A binder at this site on interleukin-4 has to cope with mixed chemistry. An aromatic ring, charged side chains and exposed backbone lie close together near the target's C-terminus, and covering them pays only if the new contacts make up for the water they displace. Every effect on binding described here, like every structure, is computed rather than measured.

The target, interleukin-4 from an even-toed ungulate: MGLTSQLIPTLVCLLACTSNFVHGHKCDITLQEIIKTLNILTARKNSCMELPVTDVFAAPENTTEKETFCRASTVLRHIYRHHTCMKSLLSGLDRNLSSMANMTCSVHEAKKSTLKDFLERLKTIMKEKYSKC

The starting design, a 63-residue minibinder with three helices: SEREEKIRAHRTLASIHRTMKALGMEGTEEYDILRSFLLRAAHAIKHRFGDSEEIRQLIIRIA

A model of the two together, with the target as the first chain:
């Protein structure tokens, strides 16, 4: 009874089982791209992660889903317009957040956090939304 | 049974994801492809067997 004789049938069964689950997937592709970009950003060792940002999510608030996306977009837009670090990733993230918001909003004064802490909190929020899709 | 099928499916996806991380695949194109496939399968489990905290946490972990 060889290891390969068991491994191959197990792999085929697993692939077949997961293939049957793939049909009819409807989760928001834009939200998946937002999370992917956040994973890339937060995995980087970059000194600009220490930049102070207005952390609109530091305190819990009852906000609509669109307001959440809009506030996040506004904070990130300010960052990449005034700093060149990670501009392509941040602007791409902003573009996706803006499309989900489809509105304008104001960002009032809030506690400052590091960019890293803000992005980690945003990632947590987005993953929770994605798990409910 | 339906309950056994749900438990097996959840366990299988969690095991595959743990193995991918143990192999150091994070950051590779192969990891991204497999992870996307696992996420589609996890949402299919949720839609087929119903929403649960267990499946939501699995999606969060993989995402």
């Amino acid at each position: 009874m060889g290891l390969t004789s068991q491994l191959i049938p197990t792999l085929v069964c697993l692939l077949a089982c997961t293939s049957n689950f793939v049909h009819g997937h409807k989760c928001d592709i834009t939200l998946q791209e937002i999370i992917k970009t956040l994973n890339i950003l937060t995995a980087r060792k970059n000194s600009c992660m220490e930049l102070p940002v207005t952390d609109v999510f530091a305190a819990p608030e009852n906000t609509t889903e669109k307001e959440t996306f809009c506030r996040a977009s506004t904070v990130l837009r300010h960052i990449y317009r005034h700093h060149t670090c990670m501009k392509s990733l941040l602007s791409g993230l902003d573009r996706n957040l803006s499309s989900m918001a489809n509105m304008t909003c104001s960002v009032h004064e809030a506690k400052k956090s590091t960019l890293k802490d803000f992005l980690e909190r945003l990632k947590t929020i987005m993953k929770e939304k994605y798990s409910k899709c | 049974s339906e309950r056994e099928e749900k438990i097996r499916a959840h366990r299988t996806l969690a095991s595959i994801h743990r193995t991918m991380k143990a192999l150091g695949m994070e950051g590779t194109e192969e990891y991204d492809i497999l992870r996307s496939f696992l996420l589609r399968a996890a949402h299919a489990i949720k839609h087929r067997f119903g929403d649960s905290e267990e499946i939501r946490q699995l999606i969060i972990r993989i995402a």

At the outset, the binder's second and third helices gather around target Tyr130 and Ser131. Each candidate adds mutations to the reference, meaning the best design so far, and is compared with it.

## Thr12Val + Lys46Thr + Ile60Glu

Binder Thr12 has no steady contact, Lys46 hydrogen-bonds to the backbone of target Ser131, Lys132 and Cys133, and Ile60 rests against target Lys127, Glu128 and Ser131. What happens to binding when all three change?

It is predicted to deteriorate sharply, with no reliable complex, so the reference stays. Threonine may be too short to reach the backbone, and glutamate brings a negative charge near target Glu128, but the effects cannot be separated.

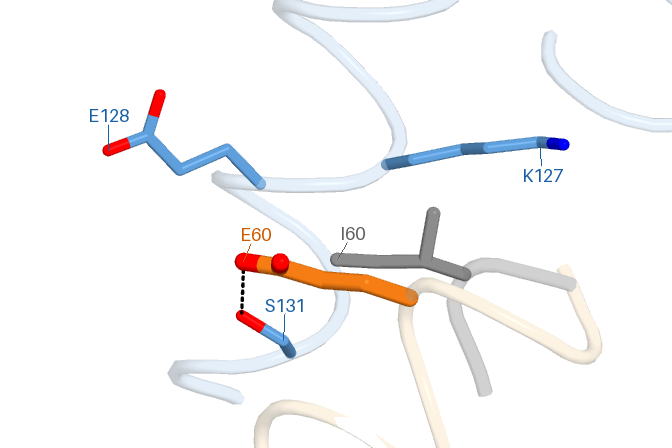
Ile60Glu beside target Lys127, Glu128 and Ser131, with the old side chain in gray, the new one in orange and target residues in blue. In every panel, a dashed line is a polar contact in that particular model; some don't hold up in repeat predictions, and the text doesn't count them.

## Arg48His

Binder Arg48, on the second helix, makes no lasting contact with the target. Is binding preserved, improved or reduced following Arg48His?

Improved, in the prediction, and this becomes the reference. The histidine makes no lasting contact either, and binder His43 loses its hydrogen bond to the backbone of target Tyr130. The contacts do not explain the gain.

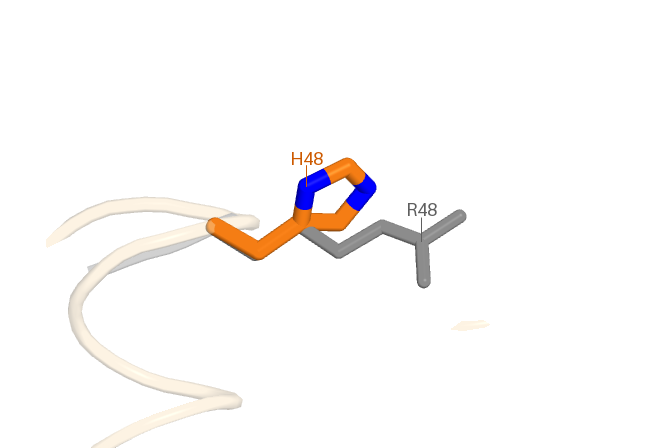
Arg48His, with the old binder laid onto the new pose and no target residue near enough to draw.

## Ala63Asn

Ala63, the binder's last residue, nestles among target Ile35, Lys127 and Tyr130, and its backbone hydrogen-bonds to target Asn39. Does Ala63Asn weaken or strengthen the association?

It is predicted to weaken it greatly, leaving no dependable pose, and alanine stays. A space that suits a methyl group may have little room for an amide.

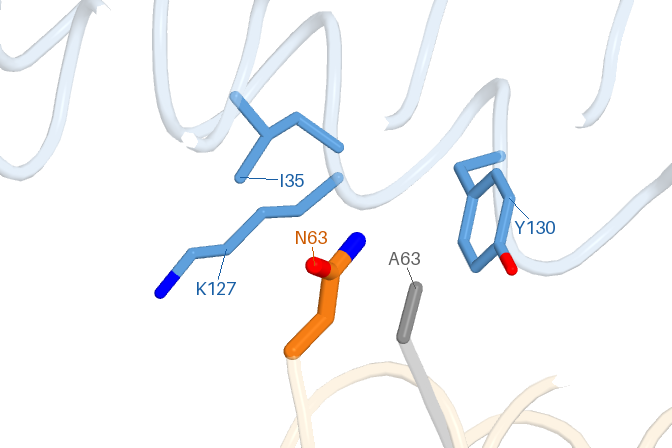
Ala63Asn among target Ile35, Lys127 and Tyr130.

## Asp32Glu + His43Phe

On the binder's second helix, Asp32 grazes target Lys36, while His43 lies against target Tyr130 and Cys133. Would Asp32Glu + His43Phe outcompete the reference?

Plausibly yes: predicted binding improves, and both mutations carry forward. Glu32 has no steady partner, Phe43 keeps the histidine's contacts, and binder Ala63 loses touch with target Ile35. A less polar ring should be easier to bury against tyrosine and cysteine, although neither mutation is tried alone.

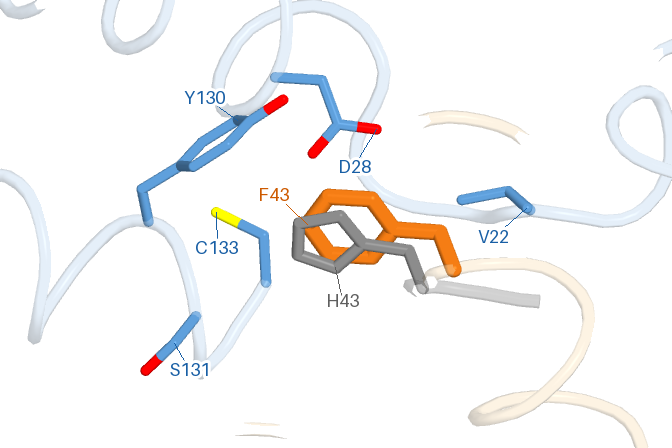
His43Phe with target Val22, Asp28, Tyr130, Ser131 and Cys133.

## Phe43Glu

Binder Phe43 now covers target Tyr130 and Cys133. What is the expected effect of Phe43Glu?

It is expected to diminish binding severely, and no convincing complex forms. The likely cost is losing the ring while pushing a charge onto a largely nonpolar patch, near target Asp28. Phenylalanine stays.

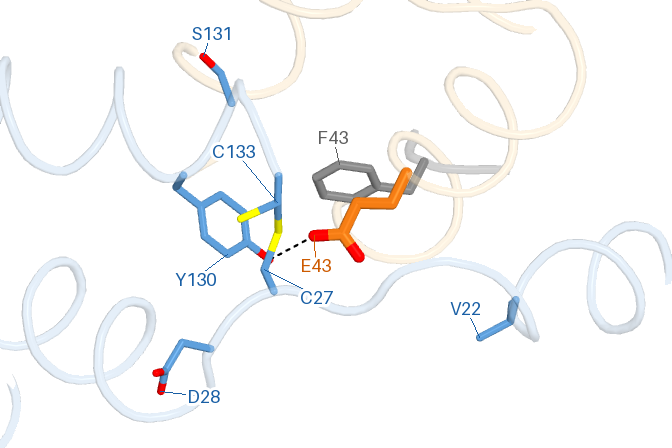
Phe43Glu with target Val22, Cys27, Asp28, Tyr130, Ser131 and Cys133.

## Ser15Glu

Ser15, on the binder's first helix, has no regular partner on the target. Is Ser15Glu a good or bad idea for binding?

Neither, really: predicted binding holds steady and the reference stays. The pose shifts, but glutamate finds no partner either, presumably remaining in water.

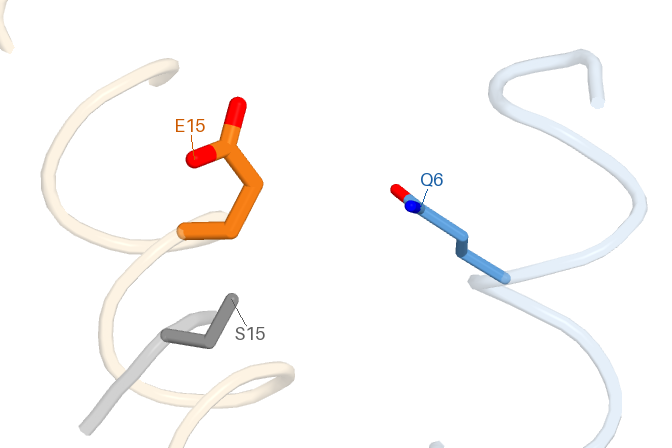
Ser15Glu near target Gln6.

## Lys6Met

Binder Lys6, early in the first helix, also lacks a steady contact. What happens to binding when the binder carries Lys6Met?

It is predicted to improve, giving a new reference. The pose shifts and Met6 settles against target Thr10, Cys13 and Leu14. Binder Arg35 also picks up target Lys36, and Ala63 regains target Ile35. Methionine offers much of lysine's reach without its charge, which probably suits this greasy stretch of helix.

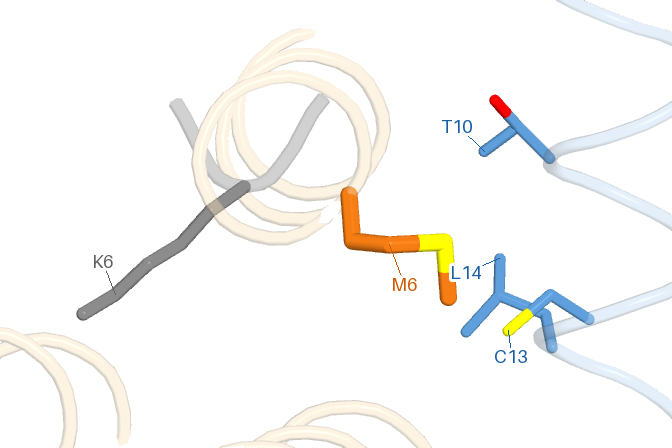
Lys6Met with target Thr10, Cys13 and Leu14, the old binder laid onto the new pose.

## Ala63Leu

Binder Ala63 again touches target Ile35, Lys127 and Tyr130, with its backbone bonded to target Asn39. Is binding preserved, improved or reduced following Ala63Leu?

Greatly reduced, by the prediction, so alanine stays. Leucine keeps all those contacts, yet binder Leu39 comes off target Tyr130 and binder His47 comes off target Phe21. The extra bulk may prop the surfaces apart. Since polar asparagine also fares badly here, size looks like the common problem.

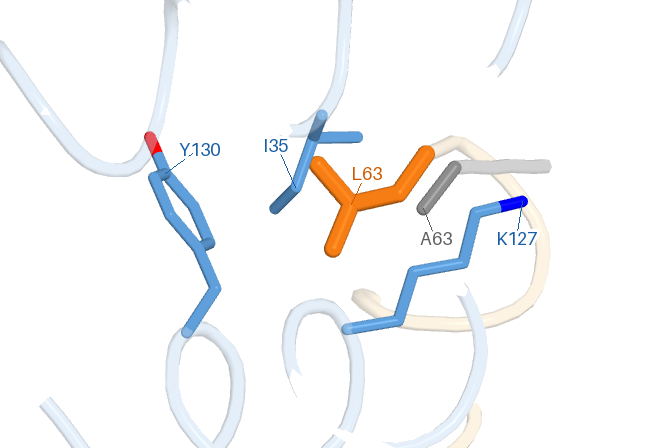
Ala63Leu among target Ile35, Lys127 and Tyr130.

## Glu32Arg + Ile60Leu

In the reference, binder Glu32 leans on target Lys36, and Ile60 on target Lys127 and Ser131. Does Glu32Arg + Ile60Leu weaken or strengthen the association?

It weakens it drastically in the model, which finds no trustworthy pose, and neither mutation is kept. Arginine could repel target Lys36, or leucine's different branching could spoil the fit of the third helix.

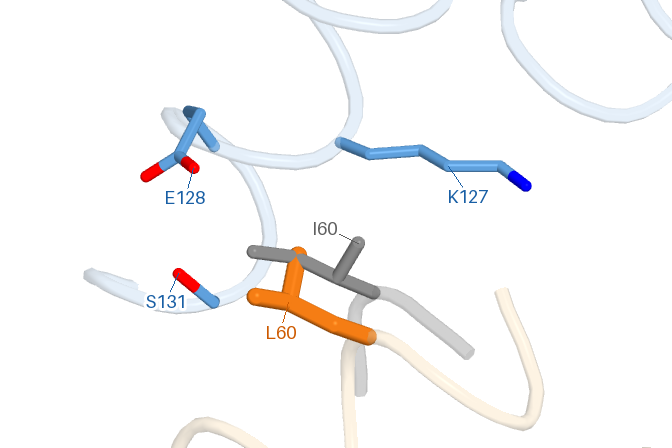
Ile60Leu beside target Lys127, Glu128 and Ser131.

## Glu32Gln + Leu39Ile + His47Val

Along the binder's second helix, Glu32 meets target Lys36, Leu39 meets target Gln32 and Tyr130, and His47 meets target Phe21. Would a candidate with all three mutations outcompete the reference?

No, it is predicted to lose, and the reference stands. The pose shifts, Gln32 and Val47 of the binder have no steady contacts, and its Ile39 only brushes target Tyr130. Binder Arg35 and Ala63 lose contacts too. The loosening is widespread and cannot be pinned on one mutation.

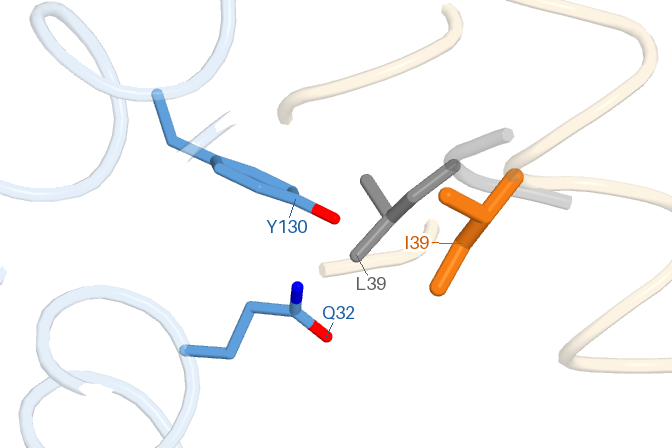
Leu39Ile with target Gln32 and Tyr130.

## Arg40Lys

Binder Arg40, midway along the second helix, rests on target Thr18. What is the expected effect of Arg40Lys?

Essentially none is expected, so arginine remains. Lysine rests on target Leu15 instead. One long, positive side chain seems to stand in for another, trading one contact for a comparable one.

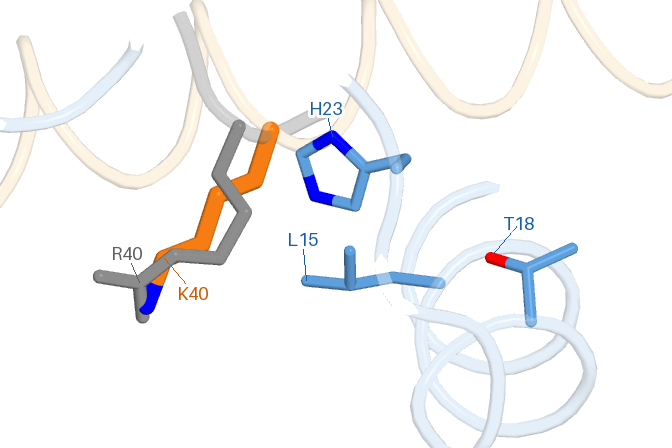
Arg40Lys with target Leu15, Thr18 and His23.

## Lys46Asp + His47Asn + Ala63Tyr

Binder Lys46 hydrogen-bonds to the backbone of target Ser131, His47 touches target Phe21, and Ala63 sits among target Ile35, Lys127 and Tyr130. Are these three mutations a good or bad idea?

A bad one by the prediction: binding drops steeply, no credible pose emerges, and the reference stays. Tyrosine fits the pattern of crowding at position 63, but aspartate also cannot donate lysine's hydrogen bond, and asparagine removes a ring.

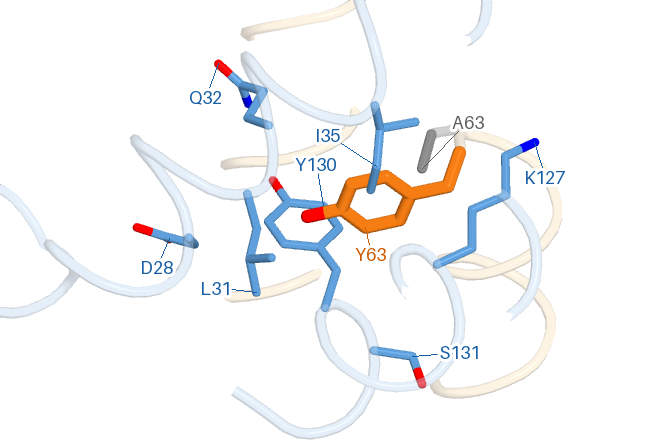
Ala63Tyr laid onto the earlier pose, with target residues including Ile35, Lys127, Tyr130 and Ser131.

## Lys46Glu + Arg56Met + Ile60Val

Binder Lys46, Arg56 and Ile60 all converge on target Ser131, with Ile60 also reaching target Lys127. What happens to binding when these three are replaced?

It is predicted to deteriorate badly, and all three are discarded. The binder adopts a different pose, where Glu46 forms a salt bridge with target Lys127 and Met56 touches target Ala43. Its Val60 lies against target Asn39 and Ile40, with a backbone hydrogen bond to target Lys36. These new contacts apparently cannot replace the original grip around Ser131.

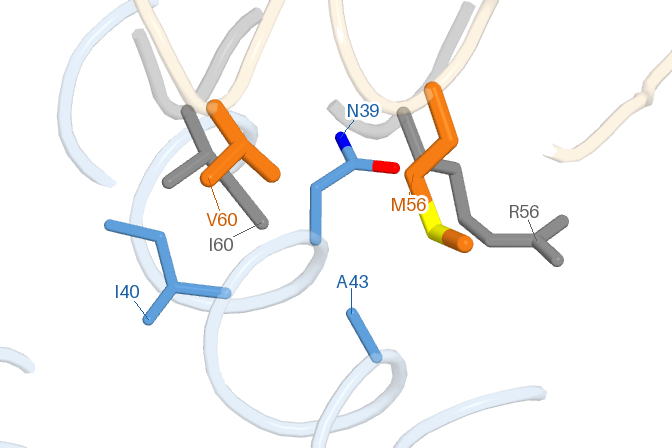
Ile60Val and Arg56Met with target Asn39, Ile40 and Ala43, the old binder laid onto the new pose.

## Met6Thr

Binder Met6 lies across target Thr10, Cys13 and Leu14. Is binding preserved, improved or reduced following Met6Thr?

Reduced, according to the model, so methionine stays. Threonine makes no steady contact and the pose shifts, parting binder Arg35 from target Lys36 and binder His47 from target Phe21. Threonine is probably too short and polar to cover the patch.

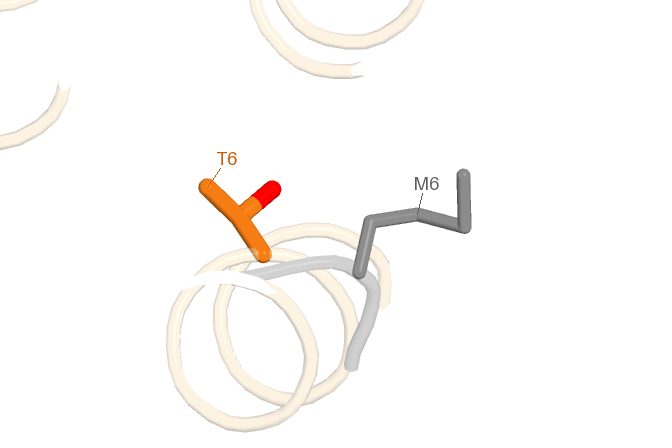
Met6Thr, with the old binder laid onto the new pose and no target residue within drawing range.

## Leu39Val + Phe43Trp

Binder Leu39 and Phe43 both press on target Tyr130, the first also touching target Gln32 and the second target Cys133. Does Leu39Val + Phe43Trp weaken or strengthen the association?

It is computed to weaken it markedly, with no reliable pose, and the reference holds. Valine may fall short of the tyrosine, tryptophan may crowd it, or both.

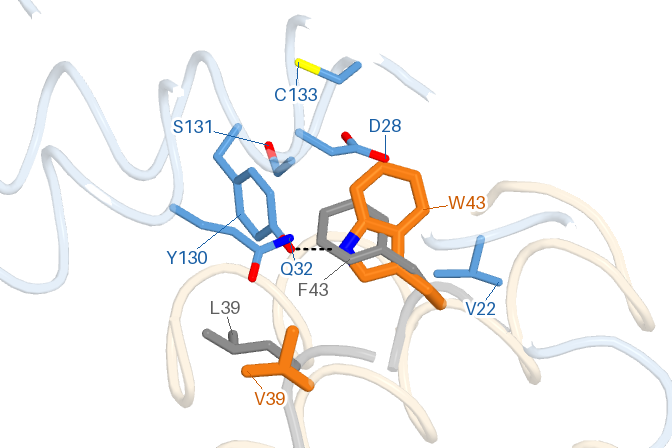
Phe43Trp and Leu39Val with target Val22, Asp28, Gln32, Tyr130, Ser131 and Cys133.

## Arg35Gln + Ala44Val

Binder Arg35 hydrogen-bonds to the backbone of target Gln32 and leans on target Lys36, while Ala44 skims target Cys17 and Thr18. Would Arg35Gln + Ala44Val outcompete the reference?

Plausibly not; they look evenly matched in the prediction, and the reference stays. Gln35 has no steady partner, while Val44 fits against target Leu14 and Thr18. A gain may offset a loss, or neither may matter much.

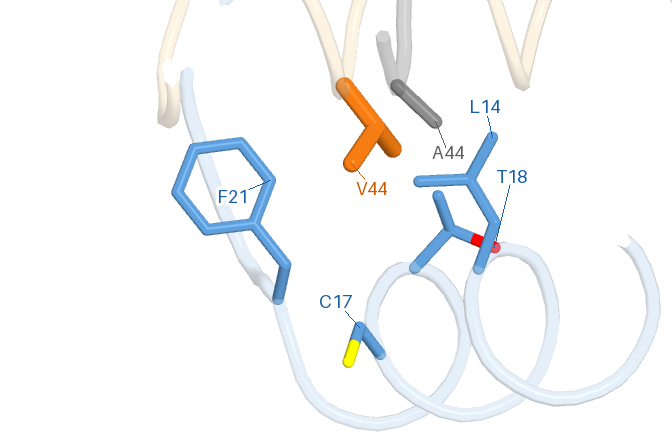
Ala44Val with target Leu14, Cys17, Thr18 and Phe21.

## Glu30Ala

Glu30, on the binder's second helix, has no persistent target contact. What is the expected effect of Glu30Ala?

It is expected to diminish binding, so glutamate stays. Alanine has no contact either, but the pose shifts. Binder Lys46 gains a hydrogen bond to the backbone of target Lys132, while Met6 slips off target Thr10 and Leu14, and Arg35 off target Lys36. The lost packing may account for the decline, though the cause of the shift is unclear.

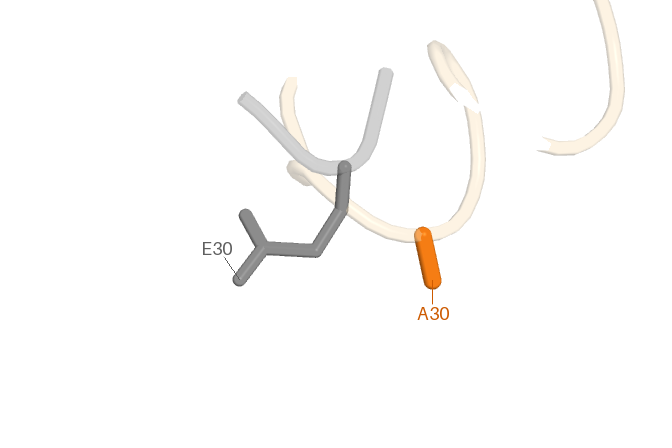
Glu30Ala, with no target residue close enough to draw.

## Met6Tyr

Binder Met6 still spans target Thr10, Cys13 and Leu14. Is Met6Tyr a good or bad idea for binding?

Neither: predicted binding is about level, and methionine is retained. Tyrosine covers target Thr10 and Leu14, though not Cys13. Binder Lys46 gains a bond to the backbone of target Lys132, and Arg35 leaves target Lys36. Set beside lysine and threonine, this suggests that position 6 needs a sizeable uncharged side chain, with some freedom of shape.

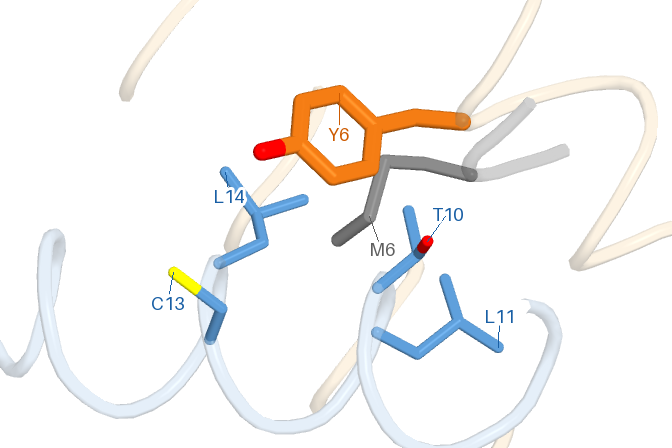
Met6Tyr with target Thr10, Leu11, Cys13 and Leu14.

## Arg40Lys + Ala42Gly + His48Arg

Binder Arg40 rests on target Thr18, while Ala42 and His48 have no steady contacts. What happens to binding when the binder carries all three mutations?

It is predicted to improve, and this becomes the reference. Lys40 reaches target Thr18, Phe21 and His23, Gly42 has no steady contact, and Arg48 grazes target Cys17. Binder Phe37 and Ala41 gain target Thr18, and Phe43 gains target Phe21. In exchange, binder Met6, Arg35 and Leu39 let go of target Thr10, Lys36 and Tyr130, respectively.

The second helix seems to seat more fully against the target's N-terminal region. No single mutation earns the credit: Arg40Lys alone looked neutral, His48Arg undoes an earlier gain, and Ala42Gly is never isolated.

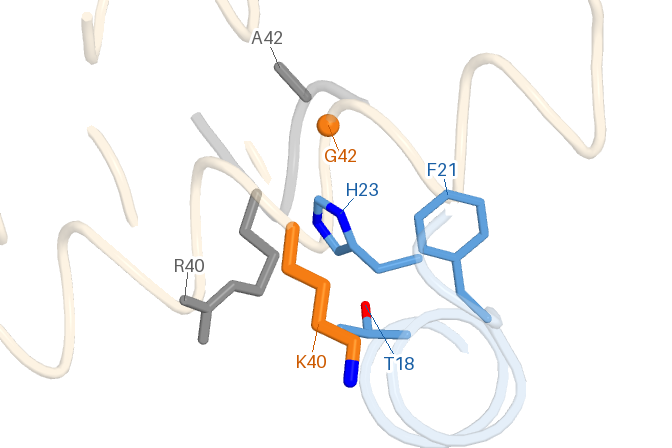
Arg40Lys and Ala42Gly with target Thr18, Phe21 and His23.

## The design and its target

That last candidate is the best overall, with a confidently modelled interface and predicted binding far better than the start. It carries Lys6Met + Asp32Glu + Arg40Lys + Ala42Gly + His43Phe.

Its sequence: SEREEMIRAHRTLASIHRTMKALGMEGTEEYEILRSFLLKAGFAIKHRFGDSEEIRQLIIRIA

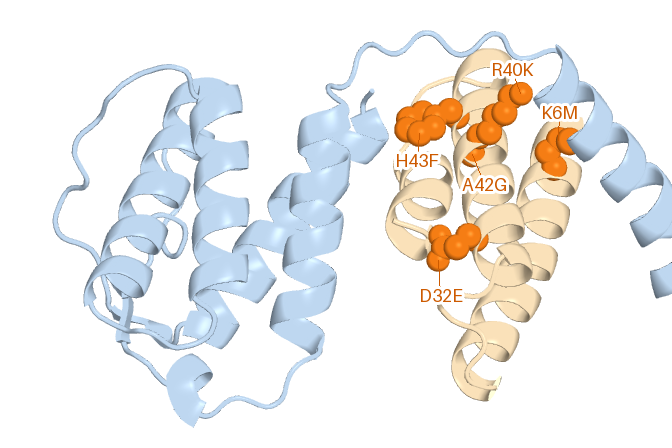
The final complex, with the target in pale blue, the binder in pale orange and side chains that differ from the start as orange spheres.

The predictions favor a binder that holds two patches at once. The first is the largely nonpolar stretch from target Thr10 to Phe21, covered by binder Met6, Leu13, Phe37, Lys40, Ala41, Ala44, Ile45 and His47. Position 6 does best with a large uncharged side chain such as methionine or tyrosine, and position 40 accepts lysine or arginine. This stretch lies in the signal peptide, normally cleaved from interleukin-4, so these contacts may not apply to the mature protein.

The second patch runs from target Lys127 to Cys133. Here the predictions favor phenylalanine at binder position 43, where it links target Tyr130 and Cys133 to Phe21, and a small alanine at 63. Binder Arg56, Ile59 and Ile60 complete the grip around target Ser131. Leu39, Lys46 and Ile60 look worth keeping, although they are only ever changed alongside other residues.

The predictions argue against a negative charge at binder position 43, extra bulk at 63, and a short polar or charged side chain at 6. They also discourage treating residues outside the interface as free to change, since swaps at positions 30 and 48 alter modelled binding without a steady contact of their own.